Mutating a minibinder against ribosomal-protein-alanine N-acetyltransferase

The target is ribosomal-protein-alanine N-acetyltransferase from Bacteroidota.

Target sequence: MLSLNFTPFPQLRTPRLLLRQLSVSDTNHLYYLRSQPDIMQYILRPLHKNAQETQQYIQMLNDNCAANESVNWAITLQSHPQQLIGTIGYVRMHKEDYRAEVGYLLHHHYHRQGLMHEALQAVLHYGFTTLQLNSVMAITAPANTGSNKTLEKCGFQQEGHLKESNFFEGAYYDSLYWALLARQYRR

Starting binder sequence: MSEVELKLERESPEFREFYRRFKAATGDALGEESLFALAKAYFKRLKELRAANGDSDAIDDALLAKAREAAEFIEENRTSRSRYYV

Computed backbone of the complex, before any changes:
């Protein structure tokens, strides 16, 4: 099974981005993202009700990382590294399968500038080279065309469309399943 | 002997006592390797809190209560269904 060690935290850099550990100072910026219905429309999780809930969520992410169970980065611009504009991470590890599930979220102001593609490329490089993953997966809503296009540009292939596979807040939702294999990434 | 038991033999007596208390506080929510890694992180935090504030049963108890919550969240995240992500 995968042998993981996220201590010290694996900070990543790209031409425009710093991917760093979240801290309590990120609470207000992350709360904004996690409390907005339009930003969260494709993520089947309850909106955060207050900043305290977000602060507890940051602590949970950092404890998961300390336990080597998952790793999440604050997305920041290198020019403004104190300002969280999104998150990206391996939100669930399948250690026996050398596989991880990626999740991400980005402030709408930063959409369509190639920033999520840039962040995802860095996280994939880390996952396939440092973590020695065999595959990375993602799950999207069919209507999330921005995320679907980002995944395609990174080389993910759609492997399934599961009809009404999630029940959330009184409604049923479809899921698209995406994957990228190590041998496909290295081509 | 398990990999964690071997690692514990190399740790300080202080850490081994903390680990015993940490394991009792978190119960069976974590696998042994994850428990050991989280305990090391919490022990470092405890040492920092004691250095800044002096020794206190209240500090230890508060930190161990947070450890219980953390173990529950980790277990829930590991076992819950996937949700959509952007």
């Amino acid at each position: 099974m995968l042998s993981l060690n996220f201590t010290p935290f694996p900070q990543l850099r790209t031409p425009r981005l710093l991917l760093r550990q979240l801290s309590v100072s990120d609470t207000n910026h992350l709360y904004y993202l996690r409390s907005q219905p339009d930003i969260m429309q494709y993520i089947l999780r309850p909106l955060h009700k207050n900043a305290q809930e977000t602060q507890q969520y940051i602590q949970m992410l950092n404890d998961n990382c300390a336990a080597n169970e998952s790793v999440n980065w604050a997305i920041t611009l290198q020019s403004h590294p104190q300002q969280l504009i999104g998150t990206i991470g391996y939100v669930r590890m399948h250690k026996e399968d050398y596989r991880a599930e990626v999740g991400y979220l980005l402030h709408h102001h930063y959409h369509r500038q190639g920033l999520m593609h840039e962040a995802l490329q860095a996280v994939l490089h880390y996952g396939f080279t440092t973590l020695q993953l065999n595959s990375v997966m993602a799950i999207t809503a069919p209507a999330n065309t921005g995320s679907n296009k980002t995944l395609e540009k990174c080389g993910f292939q759609q492997e399934g469309h599961l009809k009404e596979s999630n029940f959330f807040e009184g409604a049923y939702y479809d899921s698209l399943y995406w994957a990228l294999l190590a041998r496909q990434y290295r081509r | 002997m398990s990999e964690v038991e071997l690692k514990l033999e190399r740790e300080s007596p202080e850490f081994r006592e903390f680990y015993r208390r940490f394991k009792a506080a978190t119960g069976d929510a974590l696998g042994e390797e994850s428990l050991f890694a989280l305990a090391k992180a919490y022990f470092k935090r405890l040492k920092e809190l004691r250095a800044a504030n002096g020794d206190s049963d209240a500090i230890d108890d508060a930190l161990l209560a947070k450890a219980r919550e953390a173990a529950e969240f980790i277990e829930e995240n590991r076992t819950s269904r996937s949700r959509y992500y952007v």

All structures and binding outcomes here are computed predictions, with no experiment behind them.

The first design puts S82R in the binder's C-terminal loop, and predicted binding is stronger. The serine hydrogen-bonded to target R92 and E101. The arginine holds R92 through its backbone and lies against target R45, despite their like charges. The pose shifts, and binder R83 gains a contact with target I139 and a hydrogen bond to Y177, so the benefit may come from how the whole loop settles. This design becomes the incumbent.

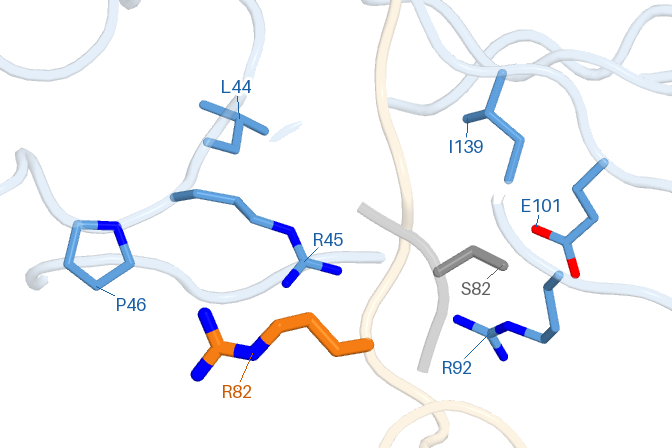
S82R near target R45, R92 and E101, with the old side chain in gray, the new one in orange and target residues in blue. Only one of the repeated predictions is pictured each time, with dashes for its possible hydrogen bonds; a bond that most other predictions lack is treated as absent in the text.

Next comes S34D/Y42I/A70L/I74V, and predicted affinity is far lower, with no reliable placement of the binder. In the incumbent, these helical positions meet target D63, N64, A67 and E69. The aspartate would put a negative charge beside target E69, and the isoleucine cannot make tyrosine's hydrogen bond to target D63. Either could hurt, but the mutations cannot be judged separately.

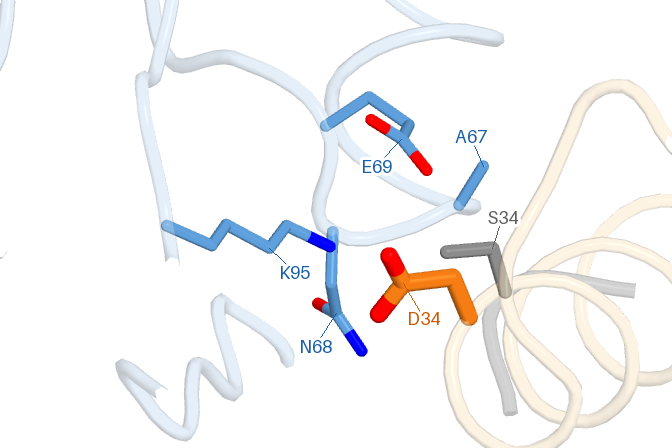
S34D laid onto the incumbent's pose, near target A67 and E69.

With Y84I, predicted binding is about the same. The isoleucine keeps the tyrosine's contacts with target V91 and R92 and gives up the one with target R45. A salt bridge from binder R45 to target D63 also disappears. The aromatic ring seems dispensable in this pose, but with no gain the incumbent stays.

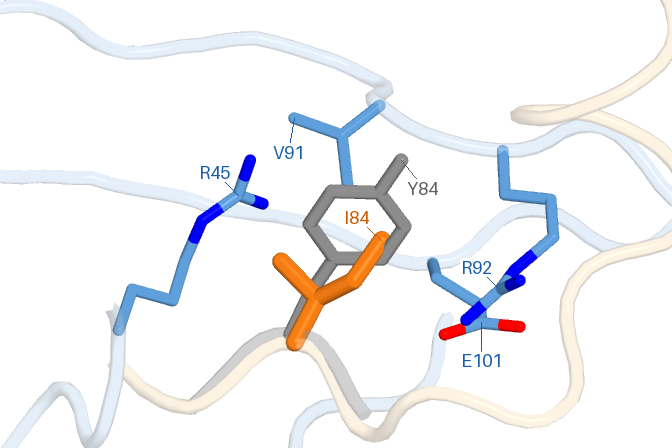
Y84I beside target R45, V91 and R92.

L38R/Y42Q/A70Y/F73W makes predicted binding much weaker, and no convincing complex forms. Binder L38, Y42 and A70 all rest against target D63, while F73 covers target M60 and N64. Larger side chains at 38, 70 and 73 may crowd this patch, though there is no pose to confirm it.

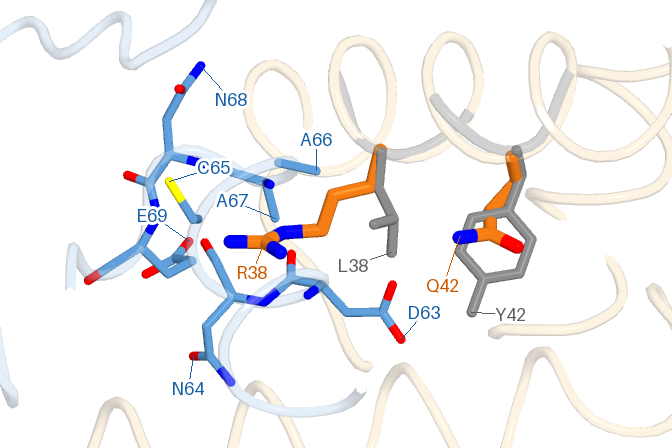
L38R and Y42Q laid onto the incumbent's pose, near target D63 and A67.

I74R leaves predicted affinity essentially unchanged. The isoleucine sat against target N64 and E69, whereas the arginine reaches target M60 and forms a salt bridge with D63. The pose shifts, bringing binder F73 onto target Q56 and Y57, while binder R45 and A70 let go of D63. This looks like an even trade, and it is not kept.

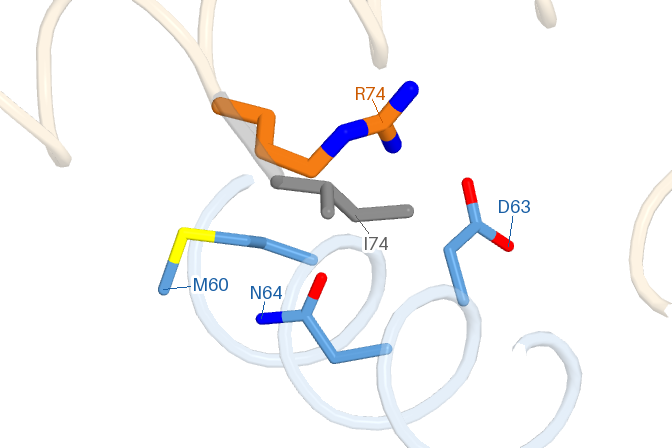
I74R near target M60, D63 and N64, with the old binder laid onto the new pose.

For L38I/N77S/R78K/R82L, predicted affinity is much lower and the binder's position is uncertain. Binder N77 had hydrogen-bonded to the backbone of target V91, which a shorter serine may not reach. The design also removes the arginine at 82 and changes the branching at 38, against target D63 and A67. Binder R78 only grazed the target, but no single culprit can be identified.

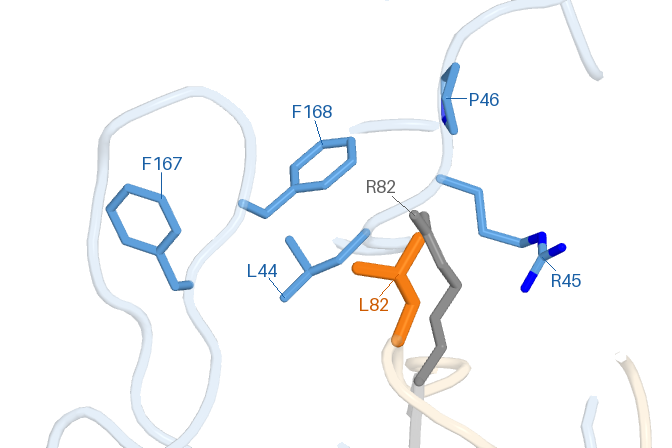
R82L near target L44, R45 and F167.

F73Y makes little difference to predicted binding. The ring stays on target M60 and loses touch with N64, and the added hydroxyl finds no partner on the target. The incumbent keeps its phenylalanine.

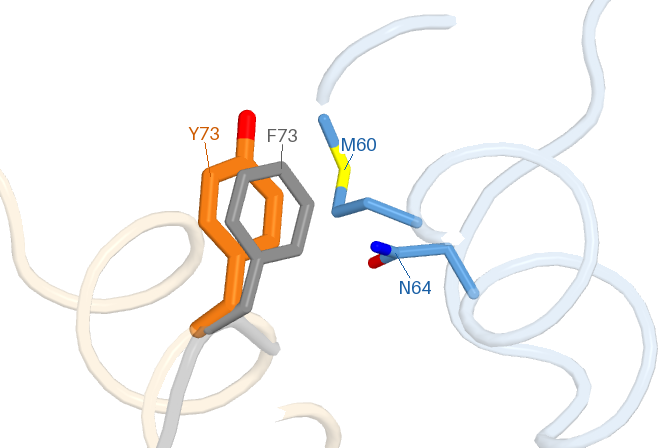
F73Y beside target M60 and N64.

Predicted binding is weaker with S80Q. The serine's backbone hydrogen-bonded to target R92, which the glutamine merely brushes. Further along the loop, binder R82, R83 and Y85 lose contacts with target R45, I139 and I43, respectively. A side chain can thus matter even where the backbone makes the bond, probably by shaping the loop.

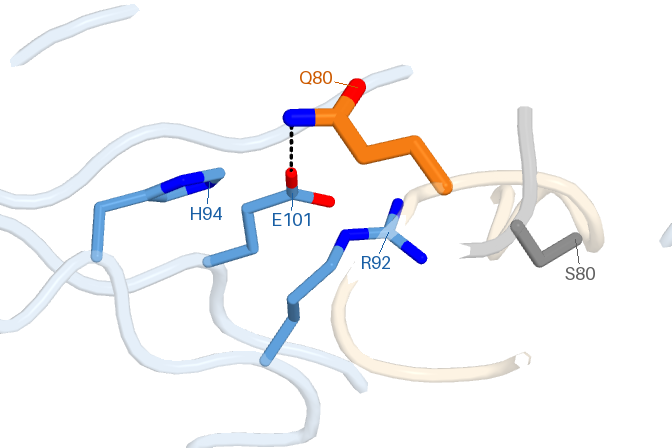
S80Q near target R92, H94 and E101.

I74L lowers predicted affinity sharply. The leucine still touches target N64 but no longer E69, and binder N77 loses its hydrogen bonds to target V91 and R92. The two isomers are the same size, so shape is the likely issue: leucine may seat the helix differently without offering a compensating salt bridge, as arginine did.

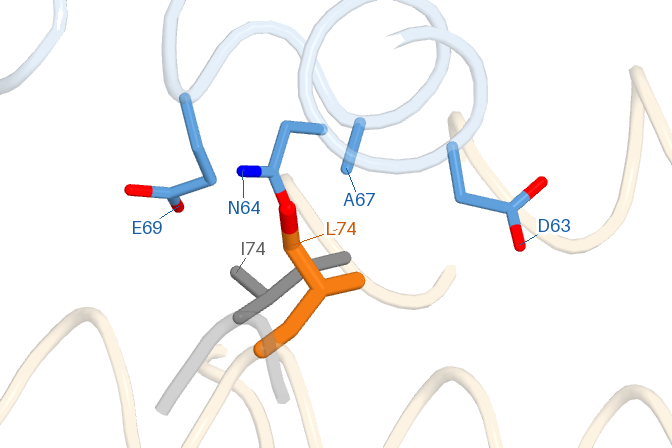
I74L among target D63, N64, A67 and E69.

With L38M/F73L/R83L/Y85M, predicted binding is far weaker, and the pose shifts. Binder M38 preserves the old contacts and L73 still meets target M60, but the loop gives up much of its polar anchoring. Binder R83 had hydrogen-bonded to target Y177 and the S165 backbone, and binder Y85 to target N166, S175 and the D174 backbone. Their replacements remain against target I139 but make none of these bonds, and binder V86 loses its backbone pairing with I139. These losses plausibly explain the drop.

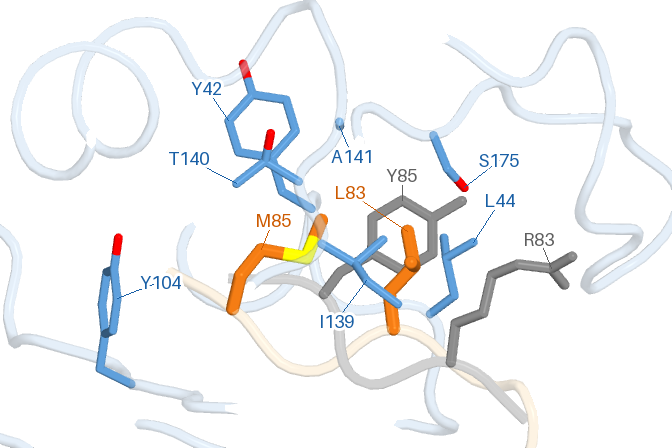
Y85M and R83L near target L44, I139, A141 and S175.

L38I/R45S/R78I/Y85M also gives much lower predicted affinity, this time without a dependable pose. Serine cannot reproduce the salt bridge from binder R45 to target D63, and methionine lacks the hydroxyl that Y85 offers near target N166 and S175. The change at 85 is shared with the previous design, which is suggestive, but it comes with other mutations both times.

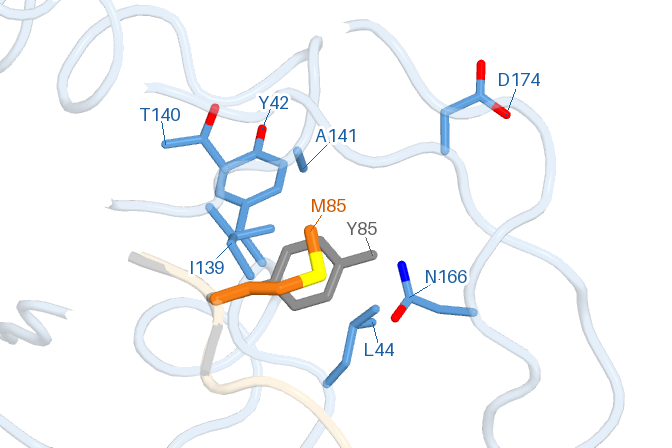
Y85M near target L44, I139, N166 and D174.

G31R/E69A/F73Y/Y85R yields stronger predicted binding. Where the glycine made no lasting contact, binder R31 forms a salt bridge with target E96, though it also lies near K95. Binder R85 keeps the tyrosine's contacts with target I43, L44 and I139 and its hydrogen bonds to N166, S175 and the D174 backbone, and adds one to the backbone of target Y42. Arginine suits such a pocket, with an aliphatic stem for the nonpolar wall and a tip rich in donors. Binder R82 also moves off target R45.

Binder position 69 has no stable contact before or after, and F73Y was neutral alone, so the new arginines are the likeliest contributors, though neither is isolated. All four mutations carry forward in the new incumbent.

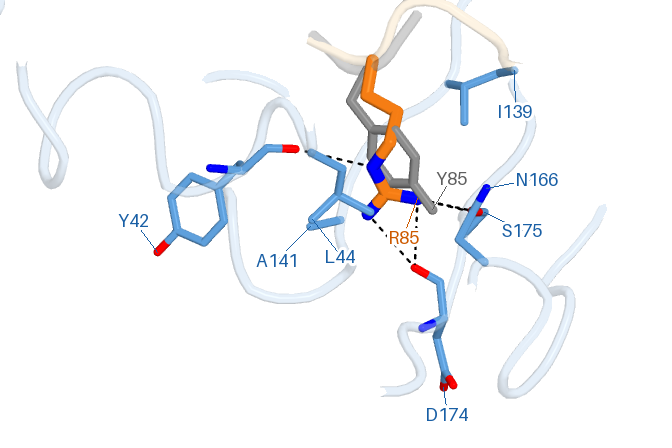
Y85R among target Y42, L44, I139, N166, D174 and S175.

On this background, I74V makes predicted binding much weaker, leaving no well-defined complex. The isoleucine touches target D63, N64 and E69, and valine is just one carbon smaller. Together with the leucine result, this suggests that a nonpolar residue here needs both isoleucine's reach and its branching. It may also help explain the earlier combination containing I74V.

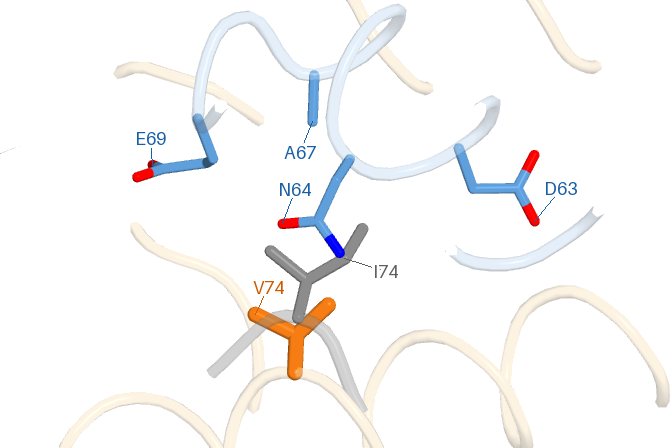
I74V laid onto the incumbent's pose, near target D63, N64 and E69.

Predicted affinity is lower with Y42K. The binder's tyrosine both leaned on target D63 and hydrogen-bonded to it. The lysine forms a salt bridge instead, while binder R45 loses its own bridge to D63 and binder A70 loses contact. An added positive charge apparently does not make up for the ring's fit.

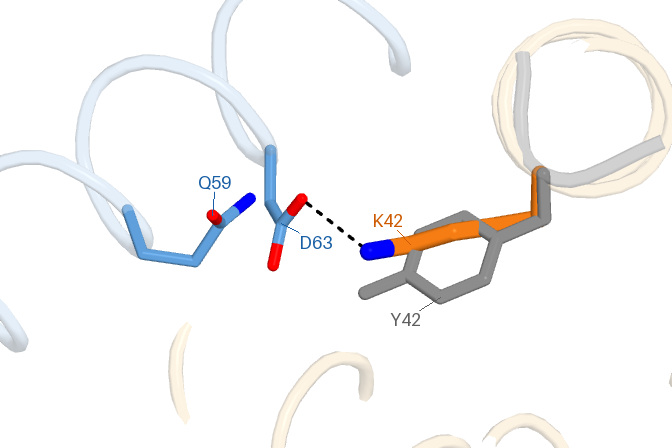
Y42K beside target Q59 and D63.

S80D/R82M/R83H/R85G greatly weakens predicted binding. Binder D80 gains salt bridges with target R45 and R92, H83 hydrogen-bonds to the same pair, and M82 meets target I139, N166 and Y177. However, the salt bridge from binder R83 to target E101 is gone, and glycine at 85 offers only backbone bonds. Binder Y84 leaves target V91 and G103 for the vacated surface at L44 and I139. The new contacts seem a poor substitute for the old arrangement.

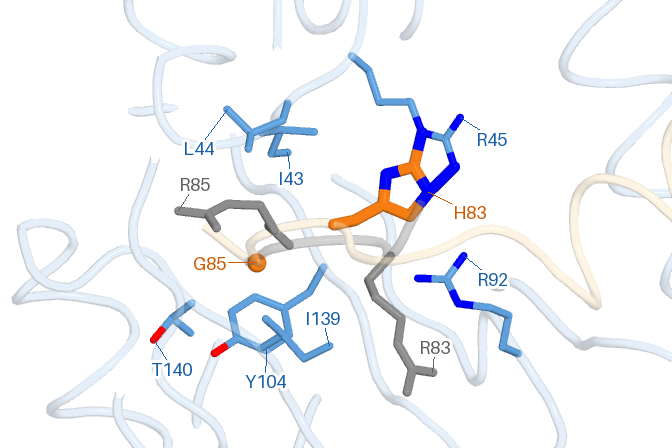
R85G and R83H near target L44, R45, R92 and I139.

For Y42R/R45L/N77F/R82L, predicted affinity falls a long way. Binder R42 forms a salt bridge with target D63, while L45 no longer holds the target. Binder F77 spreads over target M60, N64 and V91 and gains a backbone bond to R92, but loses asparagine's bond to the V91 backbone. Binder L82 lacks the arginine's bonds to target R92 and F167, and binder R31 parts from target E96. The added nonpolar contact does not appear to repay these scattered losses.

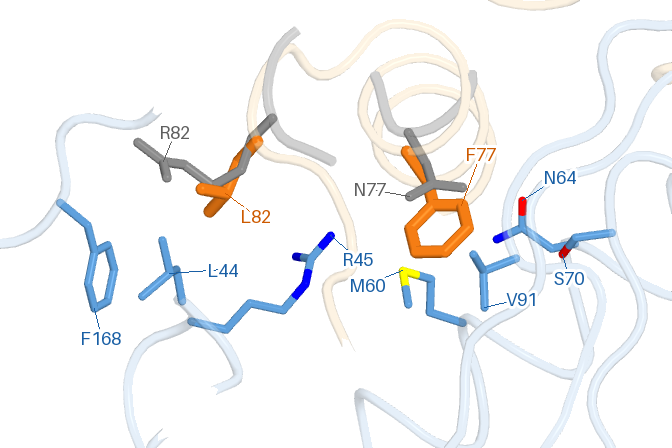
N77F and R82L near target R45, M60, N64 and V91.

N77L gives weaker predicted binding. Leucine is close to asparagine in size but cannot hydrogen-bond to the backbone of target V91, and it only skims target N64 and R92. Binder R85 and V86 pick up contacts with target A141 and S147, yet the design still falls short, which points to the amide as the useful feature.

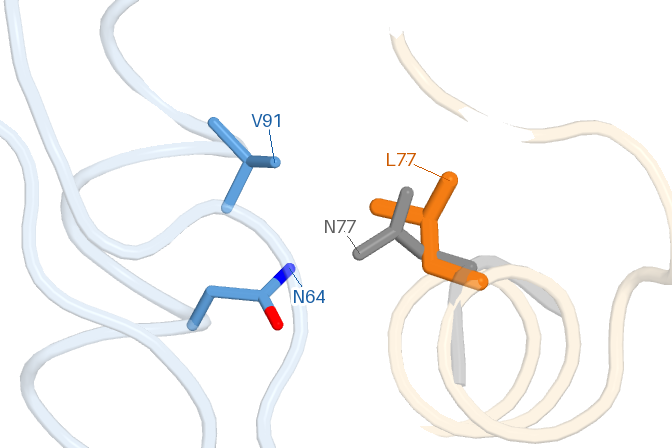
N77L near target N64 and V91.

With A37V/A70Y/S80A/Y84R, predicted binding is far weaker and the binder finds no trustworthy position. The alanines at 37 and 70 sit against target A67 and D63, where extra bulk may not fit. Binder S80 supported the bond to target R92, and an arginine at 84 would bring charge to the nonpolar site at target V91 and G103. Their individual effects remain unknown.

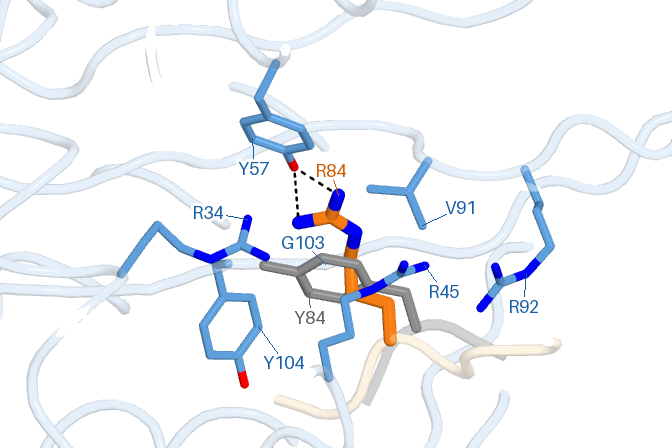
Y84R laid onto the incumbent's pose, near target V91, R92 and G103.

The best design overall is the incumbent carrying G31R/E69A/F73Y/S82R/Y85R. Its predicted affinity is higher than that of the starting binder, and its interface is modelled with confidence.

Final binder sequence: MSEVELKLERESPEFREFYRRFKAATGDALREESLFALAKAYFKRLKELRAANGDSDAIDDALLAKARAAAEYIEENRTSRRRYRV

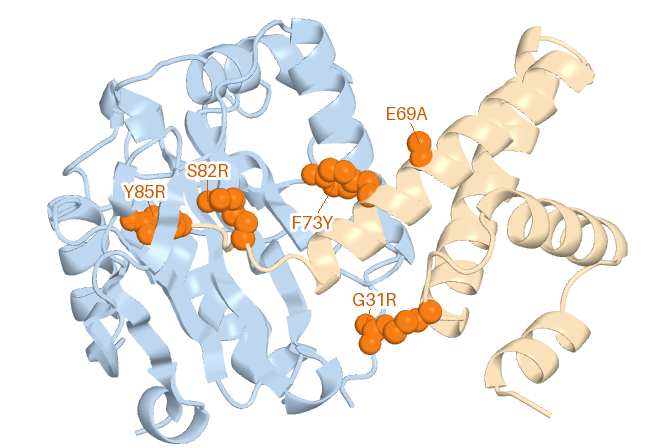
The whole final complex, with the target in pale blue, the binder in pale orange and side chains that differ from the start as orange spheres.

The predictions favor a binder that fits closely around target M60, D63, N64, A67 and E69. Binder I74 is especially sensitive: leucine and valine are costly, and arginine only breaks even. Tyrosine at 42 is preferred to lysine against target D63, and either phenylalanine or tyrosine serves at 73. Keeping S34, L38, R45 and the small alanines at 37 and 70 is prudent, although they were changed only in combinations.

Toward the binder's C-terminus, the predictions favor asparagine at 77 for the target V91 backbone, serine at 80 beside target R92, and a hydrophobic side chain at 84 against V91. The best design has arginines at 82, at 83 facing target E101, and at 31 facing target E96. Position 85 appears to need a long side chain that can both lie along target I43, L44 and I139 and hydrogen-bond to N166 and S175, while binder V86 pairs with the I139 backbone. The changes to avoid are replacing these hydrogen-bonding groups with nonpolar ones, adding bulk at the binder's interface alanines, and giving up a close fit merely to gain a salt bridge.